Side-chain replacements in an antibody Fv modelled against a DUF6888 protein

The binder covers a surface made of several strands, a helical stretch and nearby loops on a DUF6888 domain-containing protein from Cyanophyceae. This surface mixes aromatic and aliphatic side chains with charged groups and accessible backbone. All structures and binding outcomes described here are computed, and none is measured.

Target sequence: MRIANCELRIVLTREATEAQLKSLYRVGYQLTYTMLQPIHLICLDNRTLNIYILAGHNEELEFQILPNGEVF

Starting Fv sequences: VH: QVELVQSGAEVKKPGESLKISCKGSGYTFTNYLMGWVRQAPGKGLEWMGIISPFFGEIRYSPSFQGQVTISADKSISTAYLQWSSLKASDTAMYYCARTAQRGRQIFPDYWGQGTLVTVSS VL: DIALTQPASVSGSPGQSITISCTGTSSDGREISSVSWYQQHPGKAPKLMIYEDSERPSGVSNRFSGSKSGNTASLTISGLQAEDEADYYCSSVDGDYFNIVFGGGTKLTVL

Structure prediction before any mutation:
Amino acid sequence: MRIANCELRIVLTREATEAQLKSLYRVGYQLTYTMLQPIHLICLDNRTLNIYILAGHNEELEFQILPNGEVF
Amino acid sequence: QVELVQSGAEVKKPGESLKISCKGSGYTFTNYLMGWVRQAPGKGLEWMGIISPFFGEIRYSPSFQGQVTISADKSISTAYLQWSSLKASDTAMYYCARTAQRGRQIFPDYWGQGTLVTVSS
Amino acid sequence: DIALTQPASVSGSPGQSITISCTGTSSDGREISSVSWYQQHPGKAPKLMIYEDSERPSGVSNRFSGSKSGNTASLTISGLQAEDEADYYCSSVDGDYFNIVFGGGTKLTVL
């Protein structure tokens, strides 16, 4: 199974940072409009505070967006 | 069929510059991160840093920040590690390591054969 | 910052089972994240044996198994063979998830 285990925990609601949201838009635009790849999952991981993205026709693309907006 | 092929061994003097390479094949280069690992003679593995070839983002281990430069040229599926001024203490084996992301973990899954760098007067 | 501690050496006889431990400590008290294990024969590159605590990559013998409980991960090798003699490293990520930390390594000797 290629879907990442994002643990959604309701402890204290955390919001993505402004930098993360800007990067999410940039990555989302690149994936959907430029590369024509589907996005399967976007979640905020409460342990890492990273945004996790699963994408690609075979779920082969995984990205993380750090709180400072860097994308890996 | 995943393969990481590194440039050949290097013998250098202190103060010289060096750029070593790691070419990935058998997979989509931009789908994975590329890490660099140092192993001094007779010592353990040390993580140096990682690059996202897709986005160009680089994260250095604190011990190596400012000591080396990591880069990639995705058009030729190649990652690089370079020094502007080598020291004798840079003598080590250097591995590139394709680094997968899986949930909350990243981990090297395939490694290059290593590039031995020897720095001596 | 996290640190991973392994015994310096372990040994076993052919056919026996051995376990290599990897205990994590962190400066902030957080539990260590998922652990990977690497096998390295002399003069060779490391090879991934276990990821996500207990998952085996394709091509790795089922004689190798991994587990994790709290801050201690274990690599167990059953049916020891001469070719299992190597250095073994555990690894995990630190708090920002893109800084990998390796344990100090364990030399396995097959007697």

Binder residues carry the prefix H: for the heavy chain or L: for the light chain, and residues without a prefix belong to the target. Numbering is sequential along each chain and follows no antibody scheme. Each design is made from, and compared with, the best-ranked design so far, called the template. Initially this is the starting Fv.

The first design carries H:N31V and is predicted to bind about as strongly as the template. H:Asn31, in CDR-H1, rests against Leu61 on a target strand, and valine keeps that contact. A more hydrophobic partner for this leucine brings no evident benefit, so the asparagine stays.

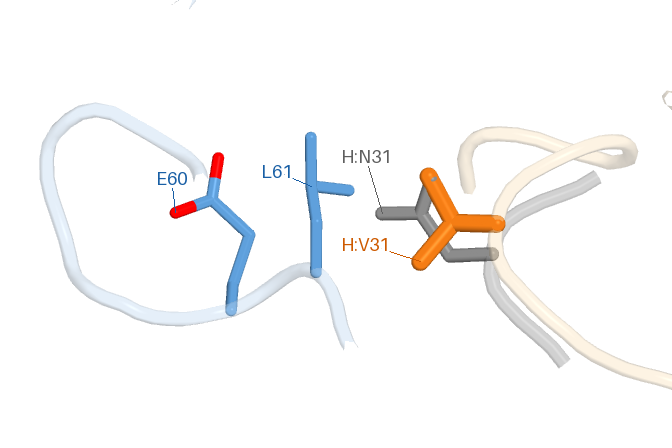
H:N31V beside target Glu60 and Leu61, with the old side chain in gray, the new one in orange and target residues in blue. These views use one predicted model apiece and draw its polar contacts as dashes; the text goes by what most predictions agree on, which may be fewer bonds.

Versus the template, H:R104M is predicted to bind worse. H:Arg104, in CDR-H3, forms a salt bridge with Asp45, hydrogen-bonds to the Asn5 backbone and lies against the like-charged Arg47. Methionine would relieve that repulsion but give up the polar interactions, which may be the greater cost. The variant cannot be placed reliably on the target, so its contacts are unknown, and it is set aside.

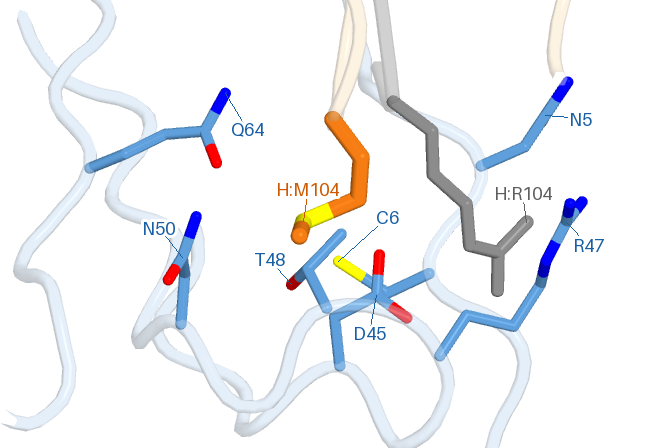
H:R104M laid onto the template's pose, near target Asn5, Asp45 and Arg47.

Carrying H:R102D, the binder is expected to bind more weakly than the template. H:Arg102 of CDR-H3 sits close to target Arg2, so reversing its charge might seem favorable. The model, however, finds no dependable binding geometry for the aspartate variant, and the known contacts do not explain the decline. Arginine is retained.

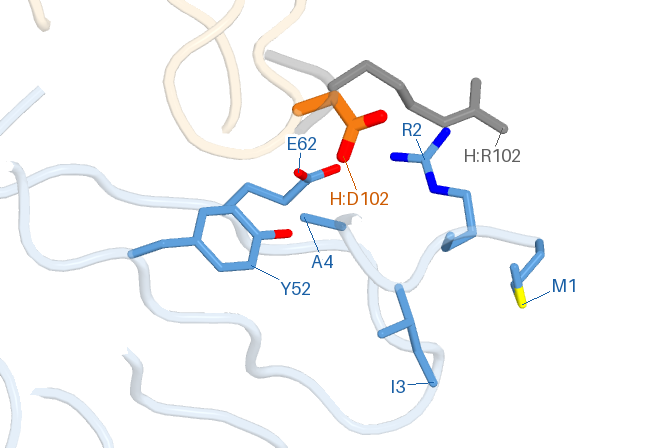
H:R102D superimposed on the template's pose, with target Arg2, Tyr52 and Glu62.

The L:Y97G replacement helps predicted binding, and this design becomes the template. L:Tyr97 of CDR-L3 leans on the loop residue Thr48, which glycine only grazes. Meanwhile H:Arg104 leaves Arg47, gains contacts with Cys6 and Tyr52, and forms a hydrogen bond from its backbone to Gln64. Removing the aromatic ring may let CDR-H3 settle more favorably against the target.

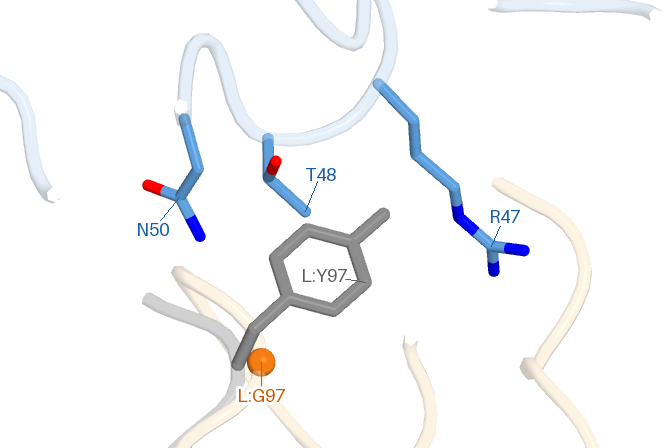
L:Y97G next to target Arg47, Thr48 and Asn50.

Per the model, binding moves sharply downward when H:R104M is made in this new template. Here the arginine pairs with Asp45, touches Cys6 and Tyr52, and hydrogen-bonds to the backbones of Arg2 and Ile3. The methionine variant again has no trustworthy placement and is dropped. A flexible thioether is probably a poor substitute for the flat, polar guanidinium group at this site.

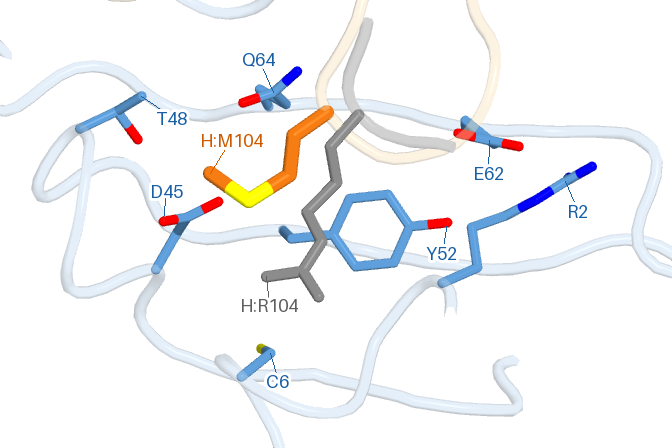
H:R104M overlaid on the template's pose, among target Arg2, Cys6, Asp45 and Tyr52.

H:R104Y leaves the Fv an about equally good binder in the prediction, and the template is unchanged. Tyrosine lies against Asp45 and Tyr52 without the arginine's salt bridge or hydrogen bonds. Positive charge therefore appears dispensable here. Read alongside the methionine results, this suggests that the site suits a large side chain with a planar group and a polar end.

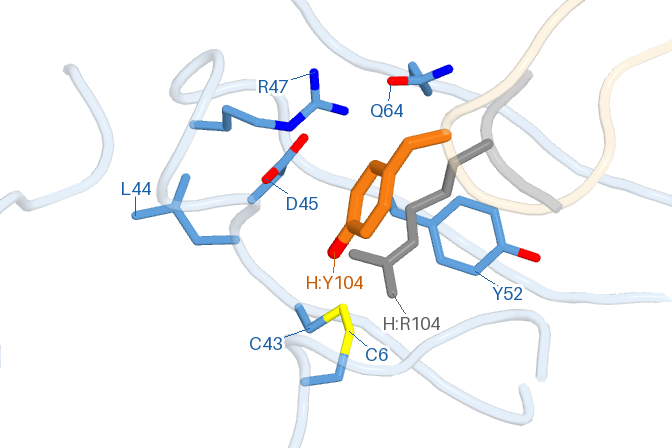
H:R104Y with target Cys6, Asp45, Arg47 and Tyr52.

The design with L:D96S is computed to bind about as well as the template and is not carried forward. This CDR-L3 residue hydrogen-bonds to Asn50 through its own backbone, which serine does just as aspartate does. An added contact between L:Arg30 and Arg47 makes no apparent difference.

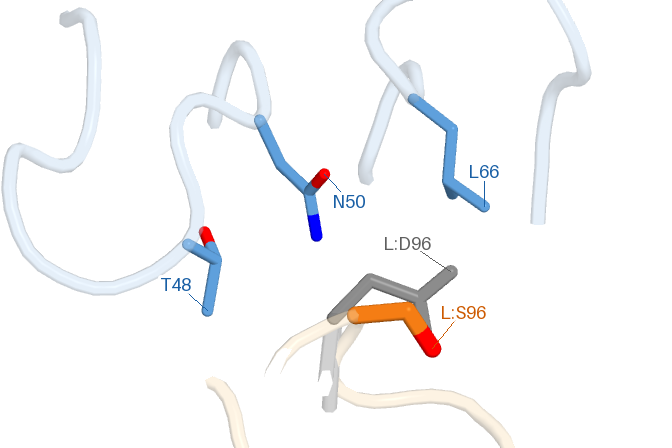
L:D96S near target Thr48, Asn50 and Leu66.

Compared with the template, H:I50L is predicted to bind about equally well. H:Ile50 of CDR-H2 is one of several binder residues gathered around Phe72, the last residue of the target sequence. Leucine has the same size with different branching and preserves the contact with the ring. The template keeps isoleucine.

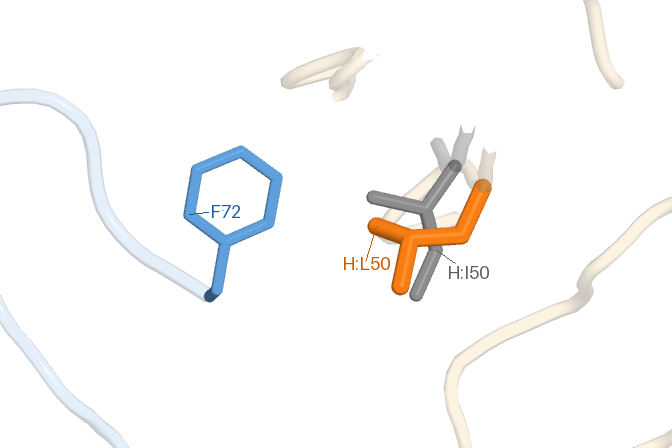
H:I50L beside target Phe72.

With H:E57D, the binder is modelled as binding better than the template, and the replacement is carried forward. H:Glu57 of CDR-H2 lies along Glu70, Val71 and Phe72 and hydrogen-bonds to the Val71 backbone. Aspartate keeps that bond but no longer packs against Val71, and H:Ser52 loses its contact with Phe72. The like-charged Glu70 remains close, so relief of repulsion is not an evident cause. The shorter side chain may fit better beside this strand, though the contacts leave the reason open.

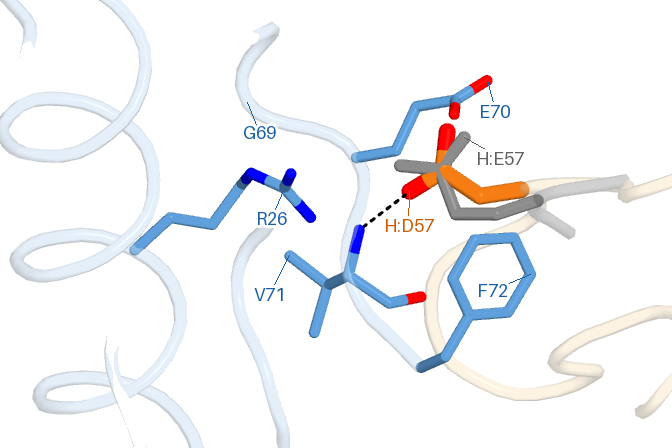
H:E57D with target Arg26, Glu70, Val71 and Phe72.

The combined H:I58N and H:Q101R change hurts predicted binding and is not kept. Position H:58, in CDR-H2, only brushes Glu70 and Phe72 with either residue. H:Gln101 of CDR-H3 hydrogen-bonds to Gln64 and to the backbones of Glu62 and Phe72, and arginine retains only the Glu62 interactions. The salt bridge from H:Arg59 to Glu70 also disappears, as does a bond from the H:Arg104 backbone to Glu62. These polar losses plausibly account for the result, but neither replacement is tested alone.

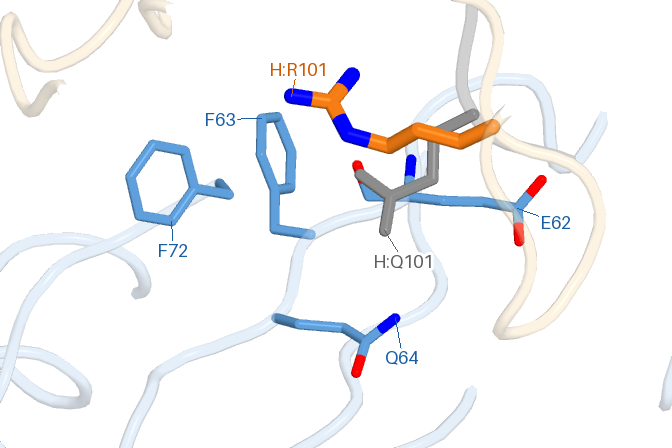
H:Q101R facing target Glu62, Phe63, Gln64 and Phe72.

In the model, binding after H:F55Y and H:D57W falls far below that of the template, and both are discarded. H:Phe55 of CDR-H2 occupies a hydrophobic patch where the helix residue Val27 meets the strand residues Phe63 and Val71, while H:Asp57 bonds to the Val71 backbone. No reliable complex is obtained for the variant. A buried hydroxyl, a bulky indole at a position where a shorter residue was favored, or both could be responsible.

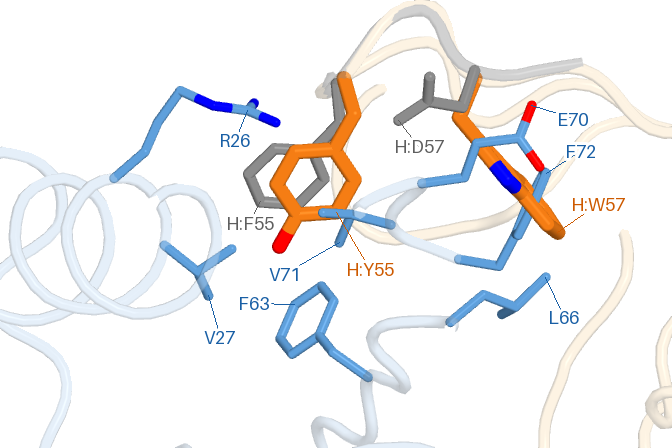
H:F55Y and H:D57W laid onto the template's pose, near target Val27, Phe63, Glu70 and Val71.

H:G103N together with L:F98V leaves the Fv a stronger predicted binder, and both enter the template. In CDR-H3, asparagine preserves the hydrogen bond that the glycine backbone makes to Glu62. In CDR-L3, valine keeps the phenylalanine's contacts with Leu66 and Phe72 but releases Gln64. H:Gln101 now packs against Phe63 and Gln64, H:Ser52 returns to Phe72, and the H:Arg104 backbone loses its bond to Gln64. The smaller valine may make room for H:Gln101, although the gain cannot be assigned to either replacement.

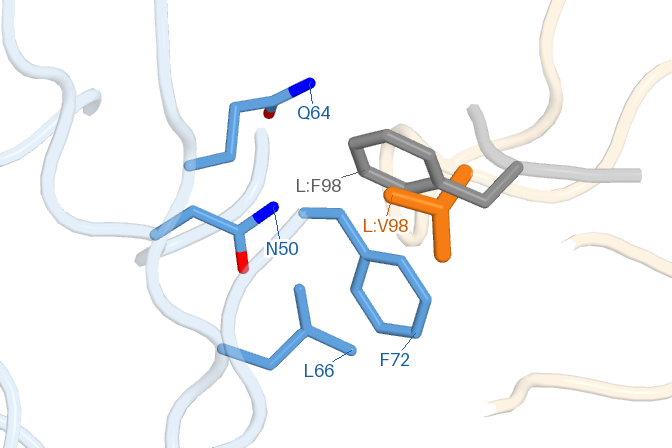
L:F98V with target Asn50, Gln64, Leu66 and Phe72.

A design bearing H:L33F is predicted to bind more weakly than the template, so leucine stays. Both side chains reach Phe72 from CDR-H1. With phenylalanine, H:Gln101 loses its packing against Phe63 and Gln64. Other shifts look favorable, as H:Asp57 moves away from the Glu70 charge and onto Val71 and the H:Arg104 backbone regains Gln64. The larger ring may crowd the residues around Phe72 enough to outweigh these gains.

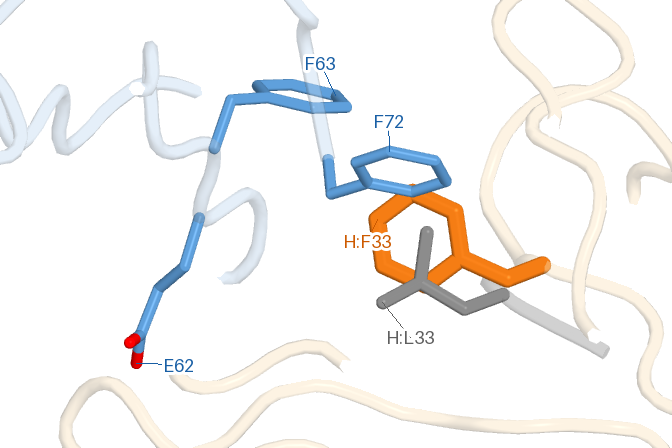
H:L33F near target Glu62, Phe63 and Phe72.

Against the template, the pair H:L33Y and H:Q101Y is computed to bind far worse and is rejected. H:Tyr33 still touches Phe72 and adds a hydrogen bond to its backbone. H:Tyr101 spreads over Tyr52, Glu62, Phe63 and Gln64 but lacks the glutamine's hydrogen bonds, and the H:Arg104 backbone loses Glu62. Excess bulk is a plausible cause, consistent with H:L33F, though each tyrosine's share is unknown.

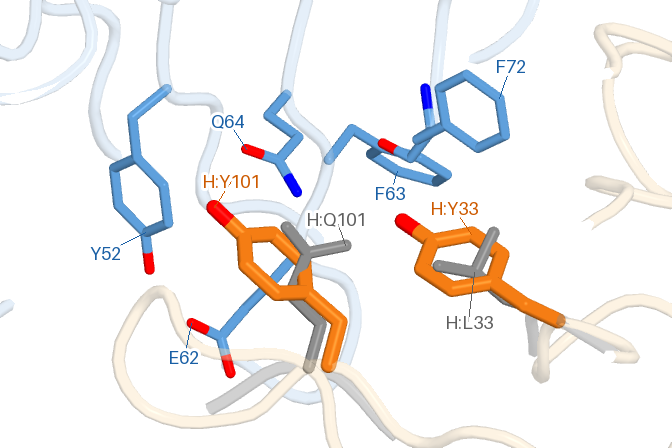
H:L33Y and H:Q101Y with target Tyr52, Glu62, Phe63, Gln64 and Phe72.

Carrying H:Q101T, the binder is expected to bind much like the template, which keeps glutamine. Threonine touches only Glu62, giving up the hydrogen bonds to Gln64 and the Glu62 backbone, and H:Arg104 again loses its backbone bond to Glu62. These bonds therefore seem dispensable. The designs with arginine or tyrosine here may instead suffer from side-chain size or from their accompanying replacements.

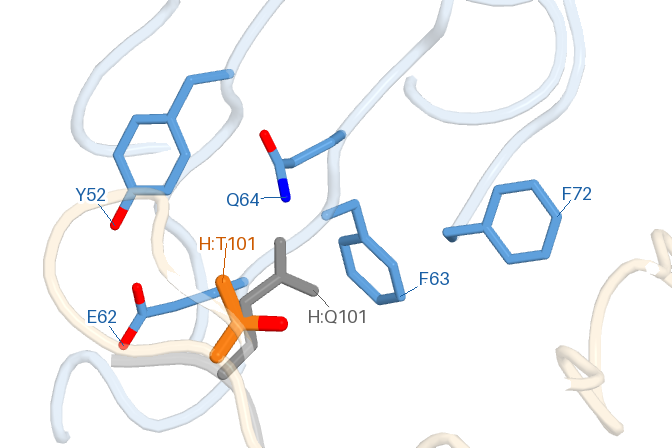
H:Q101T beside target Glu62, Phe63 and Gln64.

The H:F54L replacement improves modelled binding and joins the template. H:Phe54 of CDR-H2 lies against the helical residues Gln30 and Met35. Leucine holds both contacts and also reaches Phe63, while H:Gln101 loses its packing against Gln64. A branched aliphatic side chain may fit between helix and strand more closely than a rigid ring does.

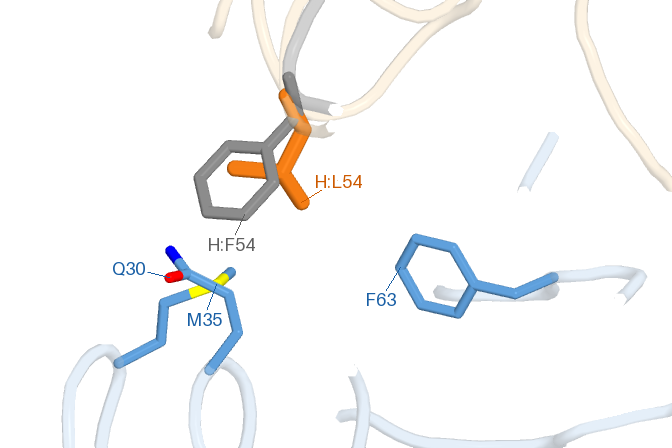
H:F54L among target Gln30, Met35 and Phe63.

According to the model, binding after L:G97I moves neither clearly up nor down, and glycine is retained. The glycine backbone hydrogen-bonds to Gln64, whereas isoleucine packs against that residue and the H:Arg104 backbone bonds to it instead. Hydrogen bonds from L:Arg30 to Arg47 and from L:Asp96 to Asn50 are lost, along with the H:Ser52 contact with Phe72. The exchanges apparently balance, which suggests that the earlier gain at L:97 reflects removal of tyrosine more than a need for glycine.

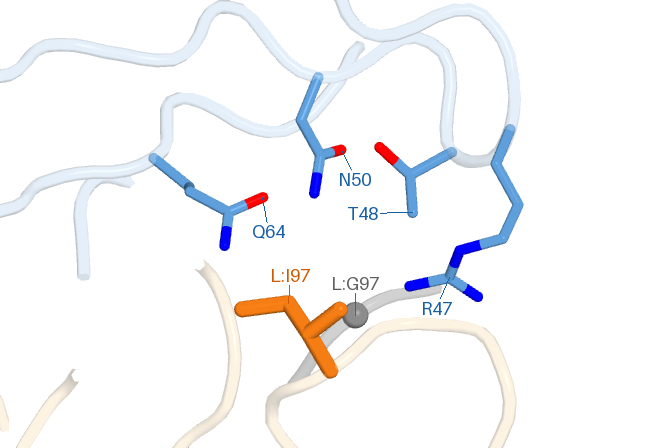
L:G97I with target Arg47, Thr48, Asn50 and Gln64.

L:R30K leaves predicted binding about the same and is not adopted. H-bonding to the backbone of Arg47 brings L:Arg30, in CDR-L1, close to that residue's positive charge, whereas lysine hardly reaches it. H:Arg102 also ceases to lie near the charge of Arg2. The lost hydrogen bond and the reduced repulsion may offset each other.

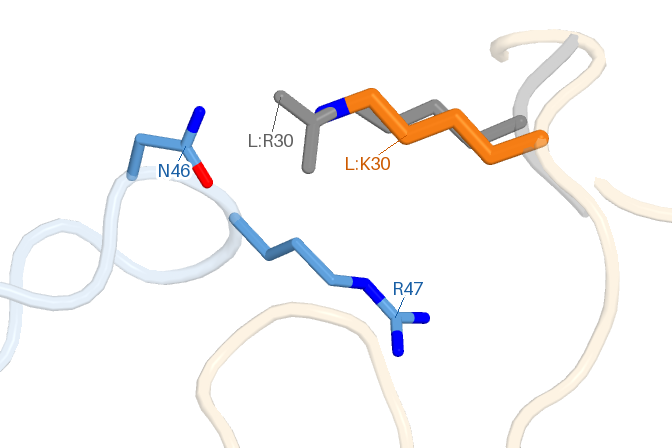
L:R30K near target Asn46 and Arg47.

The best-ranked design of the series carries H:F54L, H:E57D, H:G103N, L:Y97G and L:F98V. It is predicted to bind far better than the starting Fv, and its interface is modelled with confidence. In this complex H:Asp57 forms a salt bridge with Arg26 and H:Asn103 hydrogen-bonds to Arg2, which may add to the value of those replacements. H:Arg104 rests on Tyr52 and bonds to the Asn5 backbone, with no salt bridge to Asp45.

Final Fv sequences: VH: QVELVQSGAEVKKPGESLKISCKGSGYTFTNYLMGWVRQAPGKGLEWMGIISPLFGDIRYSPSFQGQVTISADKSISTAYLQWSSLKASDTAMYYCARTAQRNRQIFPDYWGQGTLVTVSS VL: DIALTQPASVSGSPGQSITISCTGTSSDGREISSVSWYQQHPGKAPKLMIYEDSERPSGVSNRFSGSKSGNTASLTISGLQAEDEADYYCSSVDGDGVNIVFGGGTKLTVL

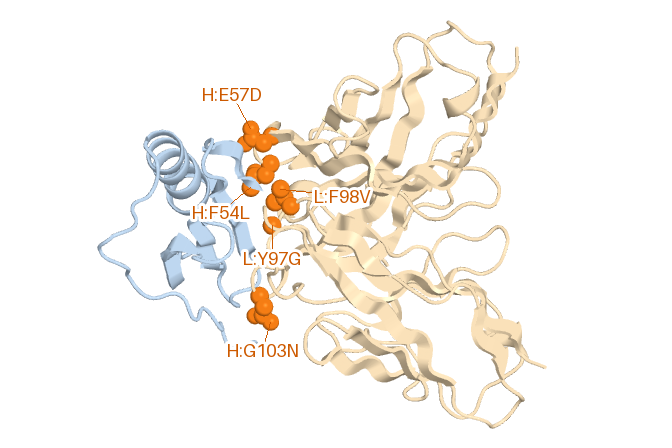
The whole final complex, with the target in pale blue, the binder in pale orange and side chains that differ from the start as orange spheres.

The predictions favor a binder that surrounds Phe72 with moderately sized aliphatic side chains: leucine at H:33, isoleucine or leucine at H:50, and valine at L:98, the last tested only together with asparagine at H:103. On the adjoining patch of Val27, Met35, Phe63 and Val71, they favor leucine at H:54 alongside the retained H:Phe55. At its charged edge, aspartate is preferred to glutamate at H:57, and H:Arg59 pairs with Glu70. In CDR-H3, the favored residues are glutamine or threonine at H:101, arginine at H:102, and arginine or tyrosine at H:104. Glycine and isoleucine both serve at L:97, and H:31, L:30 and L:96 each tolerate the one alternative tried.

The predictions disfavor tyrosine at L:97, an aromatic ring at H:33, methionine at H:104, and aspartate at H:102 despite the nearby Arg2. They also disfavor the designs with tyrosine at H:55 and tryptophan at H:57, or with a large residue at H:101, although that evidence comes only from paired replacements. Across this surface, added bulk brings no clear predicted gain by itself, and every improved design includes a smaller side chain at an existing contact.